# Mutating a nanobody against a 4-oxalocrotonate tautomerase-like protein

The target is a 4-oxalocrotonate tautomerase-like domain-containing protein from Actinomycetes.

Target sequence: MPHLILYAHEPDLATKEAALIAALTDAIVEVYGEWARADAVVQLVGLAPGRWGIGGAPAKNPAPRVTFGIRDGVFARPDGPEILAALARNVTDAIASVLGEKHRAGTTIEFVGAPDGRTAVAGALVSP

Starting nanobody, numbered sequentially along its chain: EVQLVESGGGVVQPGGSLRLSCAASGFTVSNYMMSWVRQAPGKGPEWVSSILSRSGVQLYADSVKGRFTISRDNSKNTLYLQMNSLRPEDTALYYCAKEEGEYLTPEYSSQGTLVTVSS

Co-folded model of the target and the binder:
Amino acid sequence: MPHLILYAHEPDLATKEAALIAALTDAIVEVYGEWARADAVVQLVGLAPGRWGIGGAPAKNPAPRVTFGIRDGVFARPDGPEILAALARNVTDAIASVLGEKHRAGTTIEFVGAPDGRTAVAGALVSP
Amino acid sequence: EVQLVESGGGVVQPGGSLRLSCAASGFTVSNYMMSWVRQAPGKGPEWVSSILSRSGVQLYADSVKGRFTISRDNSKNTLYLQMNSLRPEDTALYYCAKEEGEYLTPEYSSQGTLVTVSS
Repeated sequence: MPHLILYAHEPDLATKEAALIAALTDAIVEVYGEWARADAVVQLVGLAPGRWGIGGAPAKNPAPRVTFGIRDGVFARPDGPEILAALARNVTDAIASVLGEKHRAGTTIEFVGAPDGRTAVAGALVSP
Repeated sequence: EVQLVESGGGVVQPGGSLRLSCAASGFTVSNYMMSWVRQAPGKGPEWVSSILSRSGVQLYADSVKGRFTISRDNSKNTLYLQMNSLRPEDTALYYCAKEEGEYLTPEYSSQGTLVTVSS
């Protein structure tokens, strides 16, 4: 299932967690379909001030960073690049709408694929 | 029960147009990514076009960009493929597919609709 981890400065997340989870879930569902809503995973990781380094120093106002996990097979689709582009737009829009437009320009998304046979659930490897 | 029924295929001269339909039952088409795939005689399946779920963003293979248009009519729960400027290499059996699951695995119709482009 799609698995999204959002890293952000903790003060930026405060009081916005539920709205952000809902908006990020909608961003996935708008691409994949309503069937995905129940299984989509969104995790928020807040870093305390002083713990986000850029260029060797703590950043004052770091923009959010996203790691988006999907199956490798999605990358291999002929329409894979366009699917990723749609996800990137939707996720960035969700972040900007909930956390503020000032975060749009600096938001970074990294798509990470899991190869077949490298995901386990309840102690068992998942077949494609 | 999920069903996909294609129609609209036929024989057409080069440069002609056809509109394929894929009537869906048992699910709402806008809640899924939907696609068209074709298979020419003696060849493997070739992806043609997809429409993303609620966003409705349309994606096309390079071989059909500018000539084909995917769309859907939610009131009729039907997916369409408008094919213009048809070429002999567009001759194929055309299938629609519902995509779901973590691999976006297609669920194809059983029959398809035949498009033949010939002089």

All structures and outcomes here are computed predictions, and none has been checked by experiment.

## 1. Methionine 33 to isoleucine

The starting nanobody is the first template, the design against which a mutant is compared. Its Met33, which rests against the target's helical Ile83, becomes isoleucine.

The mutant ranks far higher and becomes the template. Ile33 leaves target Ile83 for Val31 and Tyr32 on another target helix, where its compact, beta-branched shape probably fits better than flexible methionine. Binder Leu104 also gains contact with target Trp35, although binder Glu99 now sits near the like-charged target Asp79.

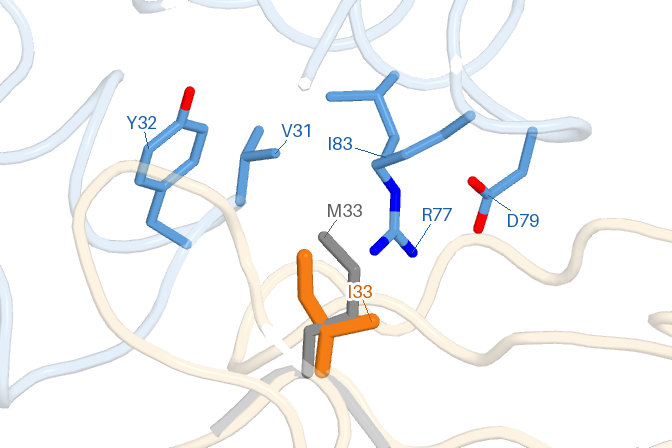
Methionine 33 to isoleucine, with the old side chain in gray, the new one in orange and target residues, including Val31, Tyr32 and Ile83, in blue. In every panel, a dashed line is a polar contact in that particular model; the text follows the consensus of the predictions, so the two can differ.

## 2. Leucine 59 to tyrosine, glycine 101 to aspartate

Binder Leu59 lies against target Asp79 and Glu82, while binder Gly101 just grazes target Trp35.

Together the mutations are predicted to be very harmful, and neither is kept. The mutant has no reliable placement on the target. Tyrosine may be too bulky, or aspartate may bring a charge into nonpolar surroundings, but the two effects cannot be separated.

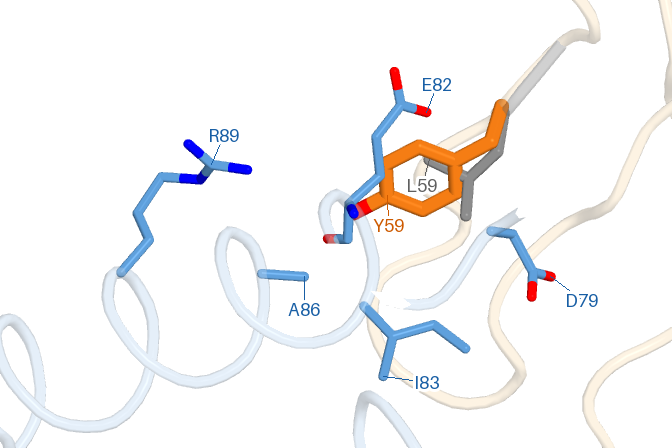
Leucine 59 to tyrosine, laid onto the template's pose near target Asp79, Glu82 and Ile83.

## 3. Isoleucine 33 to histidine, serine 53 to alanine

Binder Ile33 touches target Val31 and Tyr32, and binder Ser53 forms a backbone-to-backbone hydrogen bond with that same valine.

This mutant ranks far lower, so the template stands. Its pose is too uncertain for contacts to be read. Histidine is the likelier culprit, since it puts a polar ring on a hydrophobic patch, whereas alanine can still offer a backbone bond.

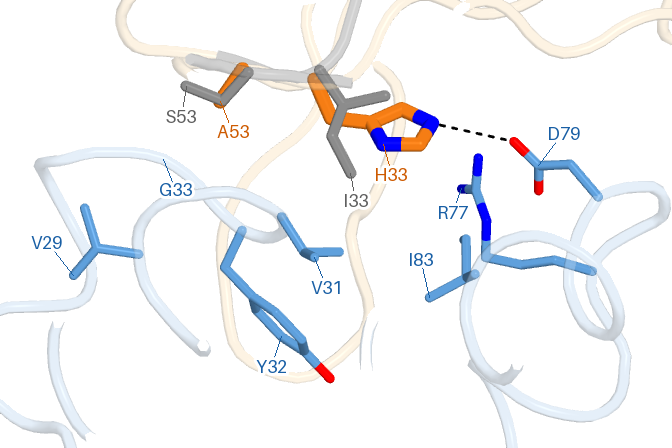
Isoleucine 33 to histidine and serine 53 to alanine, with target Val31, Tyr32 and Ile83.

## 4. Arginine 54 to tyrosine, leucine 59 to isoleucine

Binder Arg54 forms a salt bridge with target Glu34 and leans on target Glu30, with which it shares a backbone hydrogen bond. Binder Leu59 contacts target Asp79 and Glu82.

The pair is predicted to be helpful, and both mutations enter the template. Tyr54 keeps the backbone bond, replaces the salt bridge with a hydrogen bond and spreads across target Val29, Glu30 and Glu34. Ile59 has the same partners as leucine. The ring's broader contact may explain the gain, though a better fit at position 59 could also contribute.

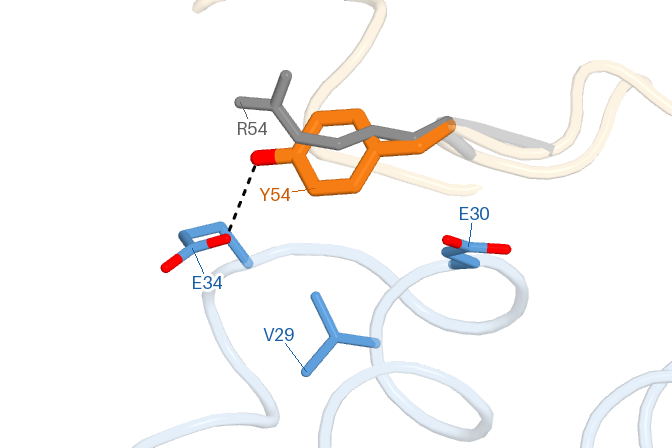
Arginine 54 to tyrosine, beside target Val29, Glu30 and Glu34.

## 5. Leucine 52 to phenylalanine, tyrosine 54 to phenylalanine

Binder Leu52 brushes target Val31, Ile83 and Ala86. Binder Tyr54 covers target Val29, Glu30 and Glu34 and hydrogen-bonds to both glutamates, to Glu30 through the backbone.

The mutant ranks far lower and is set aside. No dependable complex emerges. A ring at position 52 might crowd the target's helices, and phenylalanine at 54 lacks a hydroxyl to offer Glu34. Either change, or both, could be responsible.

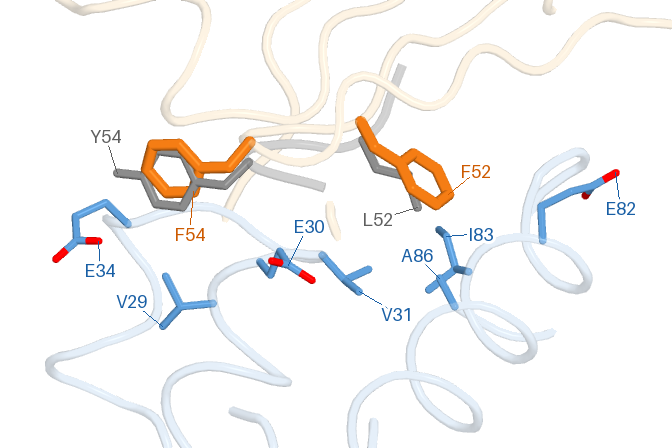
Leucine 52 to phenylalanine and tyrosine 54 to phenylalanine, with target Glu30, Val31, Glu34 and Ile83.

## 6. Glycine 101 to isoleucine

Binder Gly101, which has only a glancing contact with target Trp35, receives a branched hydrophobic side chain.

The prediction is that this is very harmful, and glycine stays. Ile101 reaches target Tyr32, Val74, Arg77 and Ile83, but its neighbours rearrange. Binder Glu102 gains contacts with target Pro2 and Tyr32 while losing its salt bridge to target Arg71, and binder Tyr103 no longer rests on target Arg71 and Pro128. The added bulk seems to displace a loop whose original contacts are worth more.

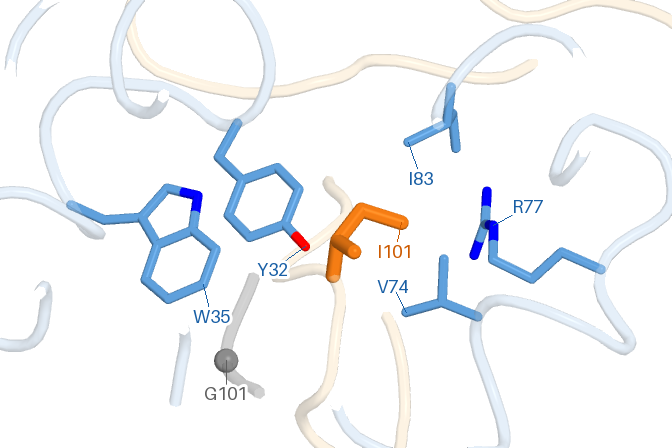
Glycine 101 to isoleucine, with the template laid onto the mutant's pose near target Tyr32, Trp35, Val74, Arg77 and Ile83.

## 7. Asparagine 31 to tryptophan, tyrosine 32 to proline

Binder Asn31 touches target Glu34, and their backbones share a hydrogen bond. The binder's Tyr32 sits against target Trp35.

Ranking far lower, this mutant is dropped. Its position on the target is unresolved. Proline removes an aromatic ring and constrains the backbone, while tryptophan adds considerable bulk, so either could disturb this loop.

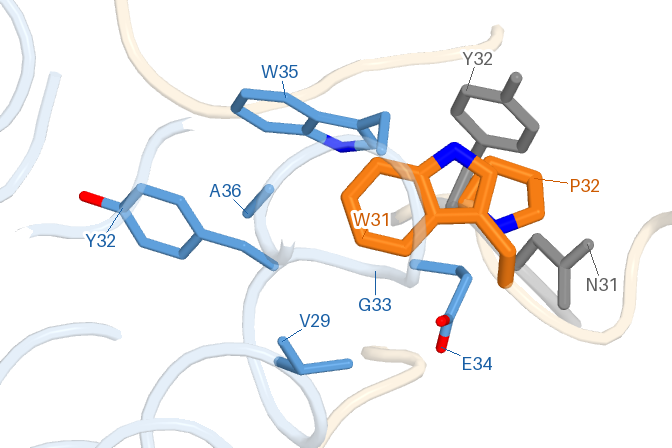
Asparagine 31 to tryptophan and tyrosine 32 to proline, laid onto the template's pose near target Glu34 and Trp35.

## 8. Glutamate 107 to lysine

This mutation reverses the charge of binder Glu107, which has no persistent contact with the target.

The mutant ranks higher and takes over as the template. Lys107 makes no lasting contact either, and binder Glu100 loses its contact with target Trp35. The contacts do not explain the gain, although a less negative binder might suit this acidic site.

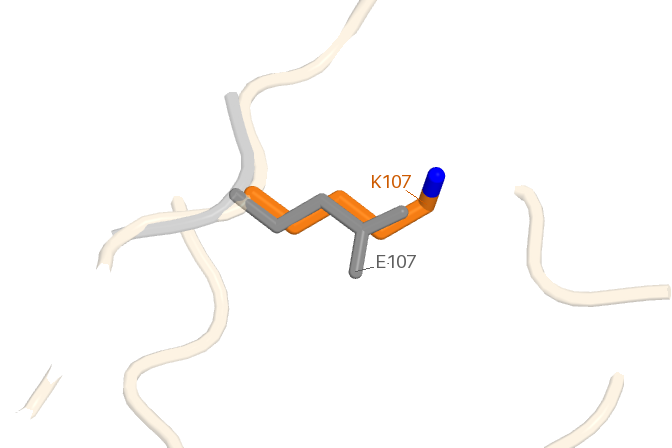
Glutamate 107 to lysine, with no target residue near enough to be drawn.

## 9. Isoleucine 59 to glutamine

Binder Ile59, lying along target Asp79 and Glu82, gives way to a polar amide.

The mutation is predicted to be strongly harmful and is not kept. No trustworthy pose results. Although both target partners are acidic, their side chains also contain nonpolar carbon, which leucine and isoleucine probably cover better than glutamine does.

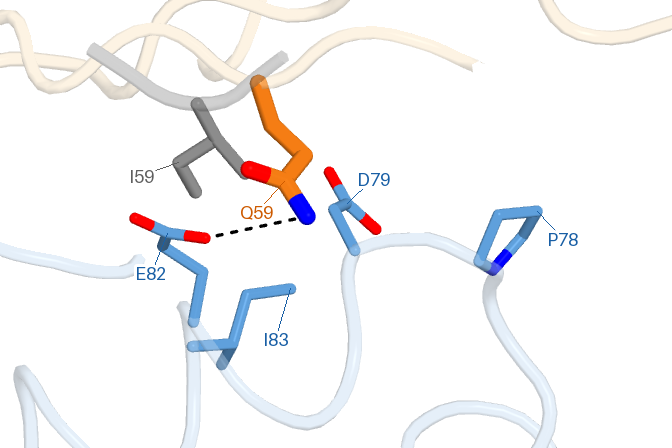
Isoleucine 59 to glutamine, near target Pro78, Asp79, Glu82 and Ile83.

## 10. Isoleucine 33 to leucine

Binder Ile33, in contact with target Val31 and Tyr32, is exchanged for an isomer that branches one carbon farther out.

Leucine ranks far lower, leaving the template unchanged. Like the original methionine, Leu33 touches target Ile83 in place of Val31 and Tyr32, and binder Glu100 returns to target Trp35. Since the isomers are similarly hydrophobic, shape appears to decide this position.

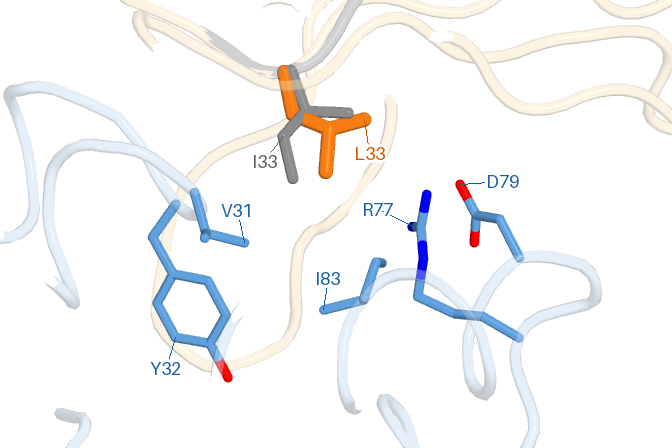
Isoleucine 33 to leucine, among target Val31, Tyr32 and Ile83.

## 11. Serine 50 to asparagine

Binder Ser50 hydrogen-bonds to target Asp79, and the mutation replaces its hydroxyl with an amide.

This is predicted to be very harmful, so serine remains. Asn50 still bonds to Asp79, but binder Glu99 now lies close to that same negative charge, and binder Glu100 touches target Trp35 again. The larger side chain may force a less favorable arrangement. Repulsion alone is an uncertain explanation, because the same pair of charges appears in mutant 1.

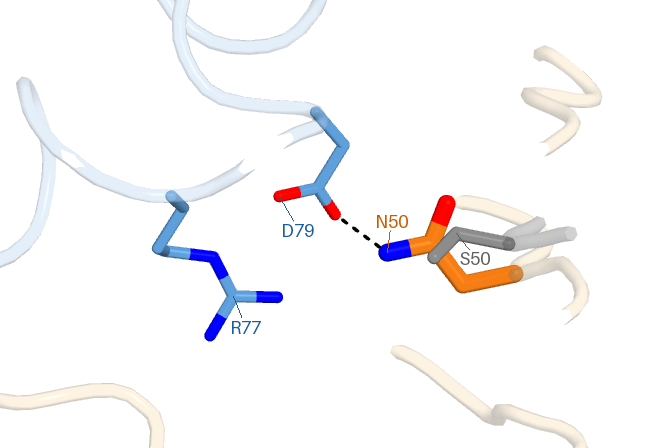
Serine 50 to asparagine, beside target Arg77 and Asp79.

## 12. Isoleucine 33 to alanine, tyrosine 103 to phenylalanine

Binder Ile33 meets target Val31 and Tyr32. Binder Tyr103 lies against target Arg71 and Pro128 and hydrogen-bonds to the arginine.

The double mutant ranks far lower and is discarded. It cannot be placed with confidence. Alanine is probably too short to fill isoleucine's space, and phenylalanine lacks tyrosine's hydrogen-bonding hydroxyl, but the share of each is unknown.

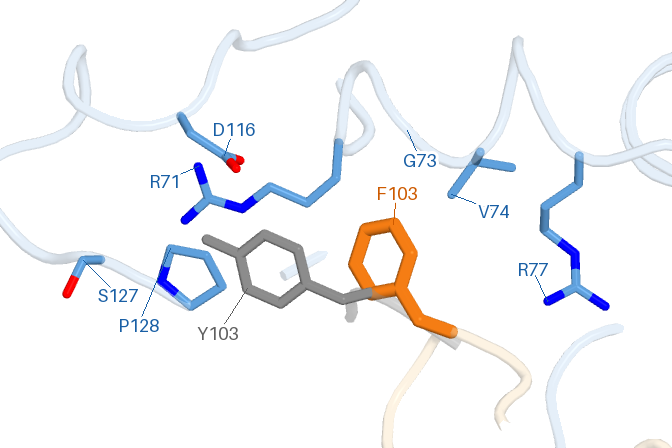
Tyrosine 103 to phenylalanine, laid onto the template's pose near target Arg71, Asp116 and Pro128.

## 13. Leucine 52 to asparagine

Binder Leu52, in light contact with target Val31, Ile83 and Ala86, becomes a polar residue of similar size.

Asparagine is predicted to be highly harmful, and the template keeps leucine. The modelled complex is unreliable. All three target neighbours are nonpolar, so an amide would probably shed water without finding a hydrogen-bond partner. Even a lightly touching residue can matter.

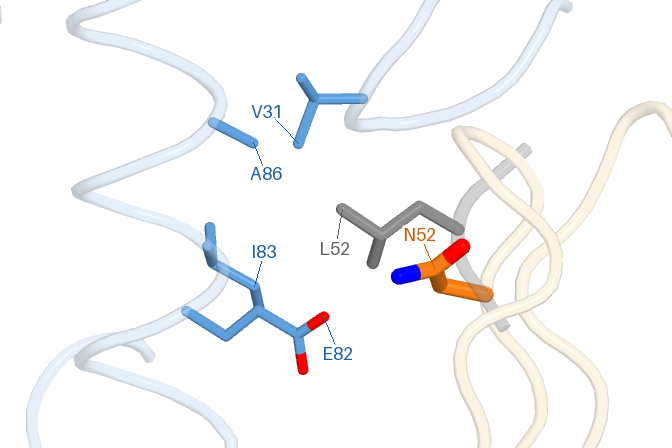
Leucine 52 to asparagine, with target Val31, Glu82, Ile83 and Ala86.

## 14. Serine 53 to methionine, isoleucine 59 to asparagine

Binder Ser53 pairs its backbone with that of target Val31, while binder Ile59 rests on target Asp79 and Glu82.

The combination ranks far lower and is not carried forward. No convincing pose is found. Asparagine may share glutamine's apparent problem at position 59, and methionine may be too large for the close backbone approach at 53.

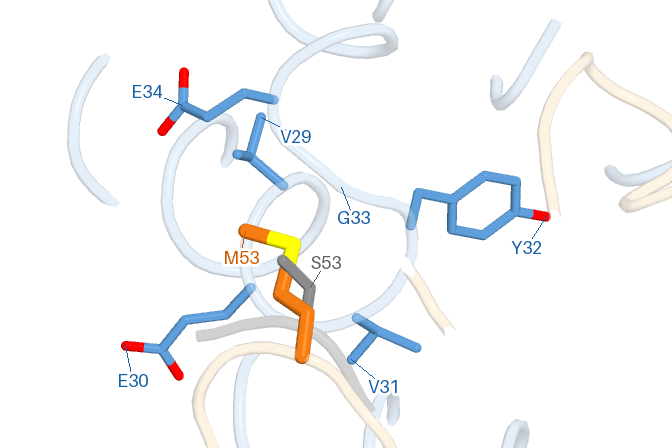
Serine 53 to methionine, beside the target stretch from Val29 to Glu34.

## 15. Serine 53 to alanine, tyrosine 54 to serine

Binder Ser53 and Tyr54 make backbone hydrogen bonds to target Val31 and Glu30, respectively. Tyr54 also covers target Val29, Glu30 and Glu34, and bonds to Glu34.

The mutant ranks higher and becomes the template. Both backbone bonds survive, though the ring's contacts disappear. Binder Leu52 now settles against target Val31, binder Ser55 against target Glu30 and binder Glu99 against target Arg77. Smaller side chains may let the loop seat more closely, but neither mutation can be credited alone. The tolerance of Ala53 here also points toward histidine as the problem in mutant 3.

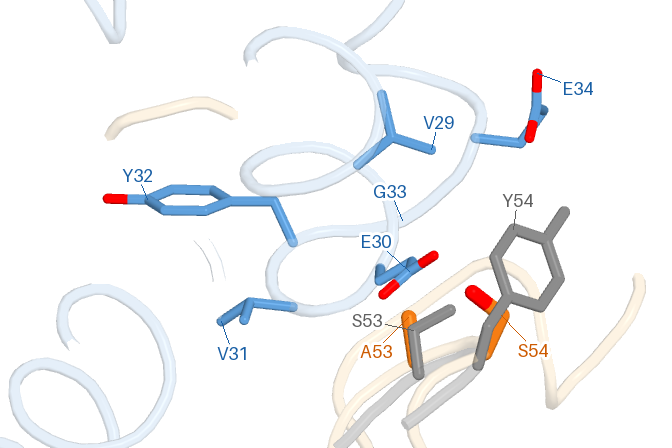
Serine 53 to alanine and tyrosine 54 to serine, with target Val29, Glu30, Val31 and Glu34.

## What this target wants from a binder

Mutant 15 is the best design overall and ranks far higher than the start, with a confidently predicted interface. It carries methionine 33 to isoleucine, serine 53 to alanine, arginine 54 to serine, leucine 59 to isoleucine and glutamate 107 to lysine.

Final sequence: EVQLVESGGGVVQPGGSLRLSCAASGFTVSNYIMSWVRQAPGKGPEWVSSILASSGVQIYADSVKGRFTISRDNSKNTLYLQMNSLRPEDTALYYCAKEEGEYLTPKYSSQGTLVTVSS

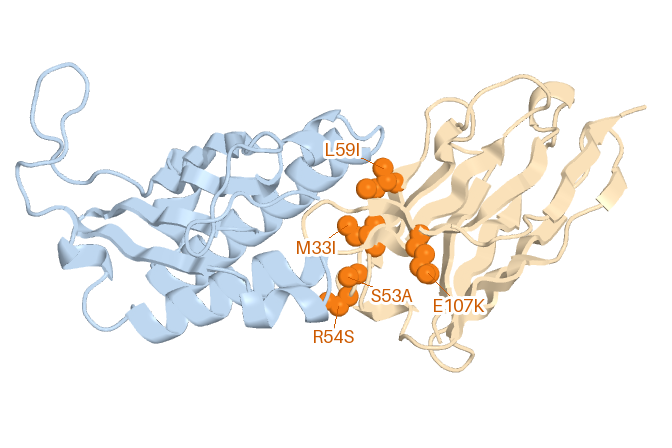
The final complex, with the target in pale blue, the binder in pale orange and side chains that differ from the start as orange spheres.

The predictions favor aliphatic side chains against the target's helices. Binder position 33 prefers isoleucine against target Val31 and Tyr32, position 52 suits leucine beside Val31, and position 59 takes isoleucine or leucine along target Asp79 and Glu82. Binder residues 53 to 55 hold target Glu30 and Val31 largely through backbone hydrogen bonds, and small side chains serve well there.

Around this centre, the favored design keeps polar links from binder Ser50 to target Asp79, binder Glu99 to target Arg77, and binder Glu102 and Tyr103 to target Arg71. Binder Tyr32 covers target Trp35, and binder Leu104 lies against target Tyr32, Val74 and Arg77. Lysine is preferred to glutamate at binder position 107, despite having no steady partner.

In the binder, the predictions argue against polar amides at positions 52 and 59, leucine or methionine at 33, asparagine at 50 and a bulky replacement for Gly101. Added contact appears to be a poor trade when it unsettles the interactions around it.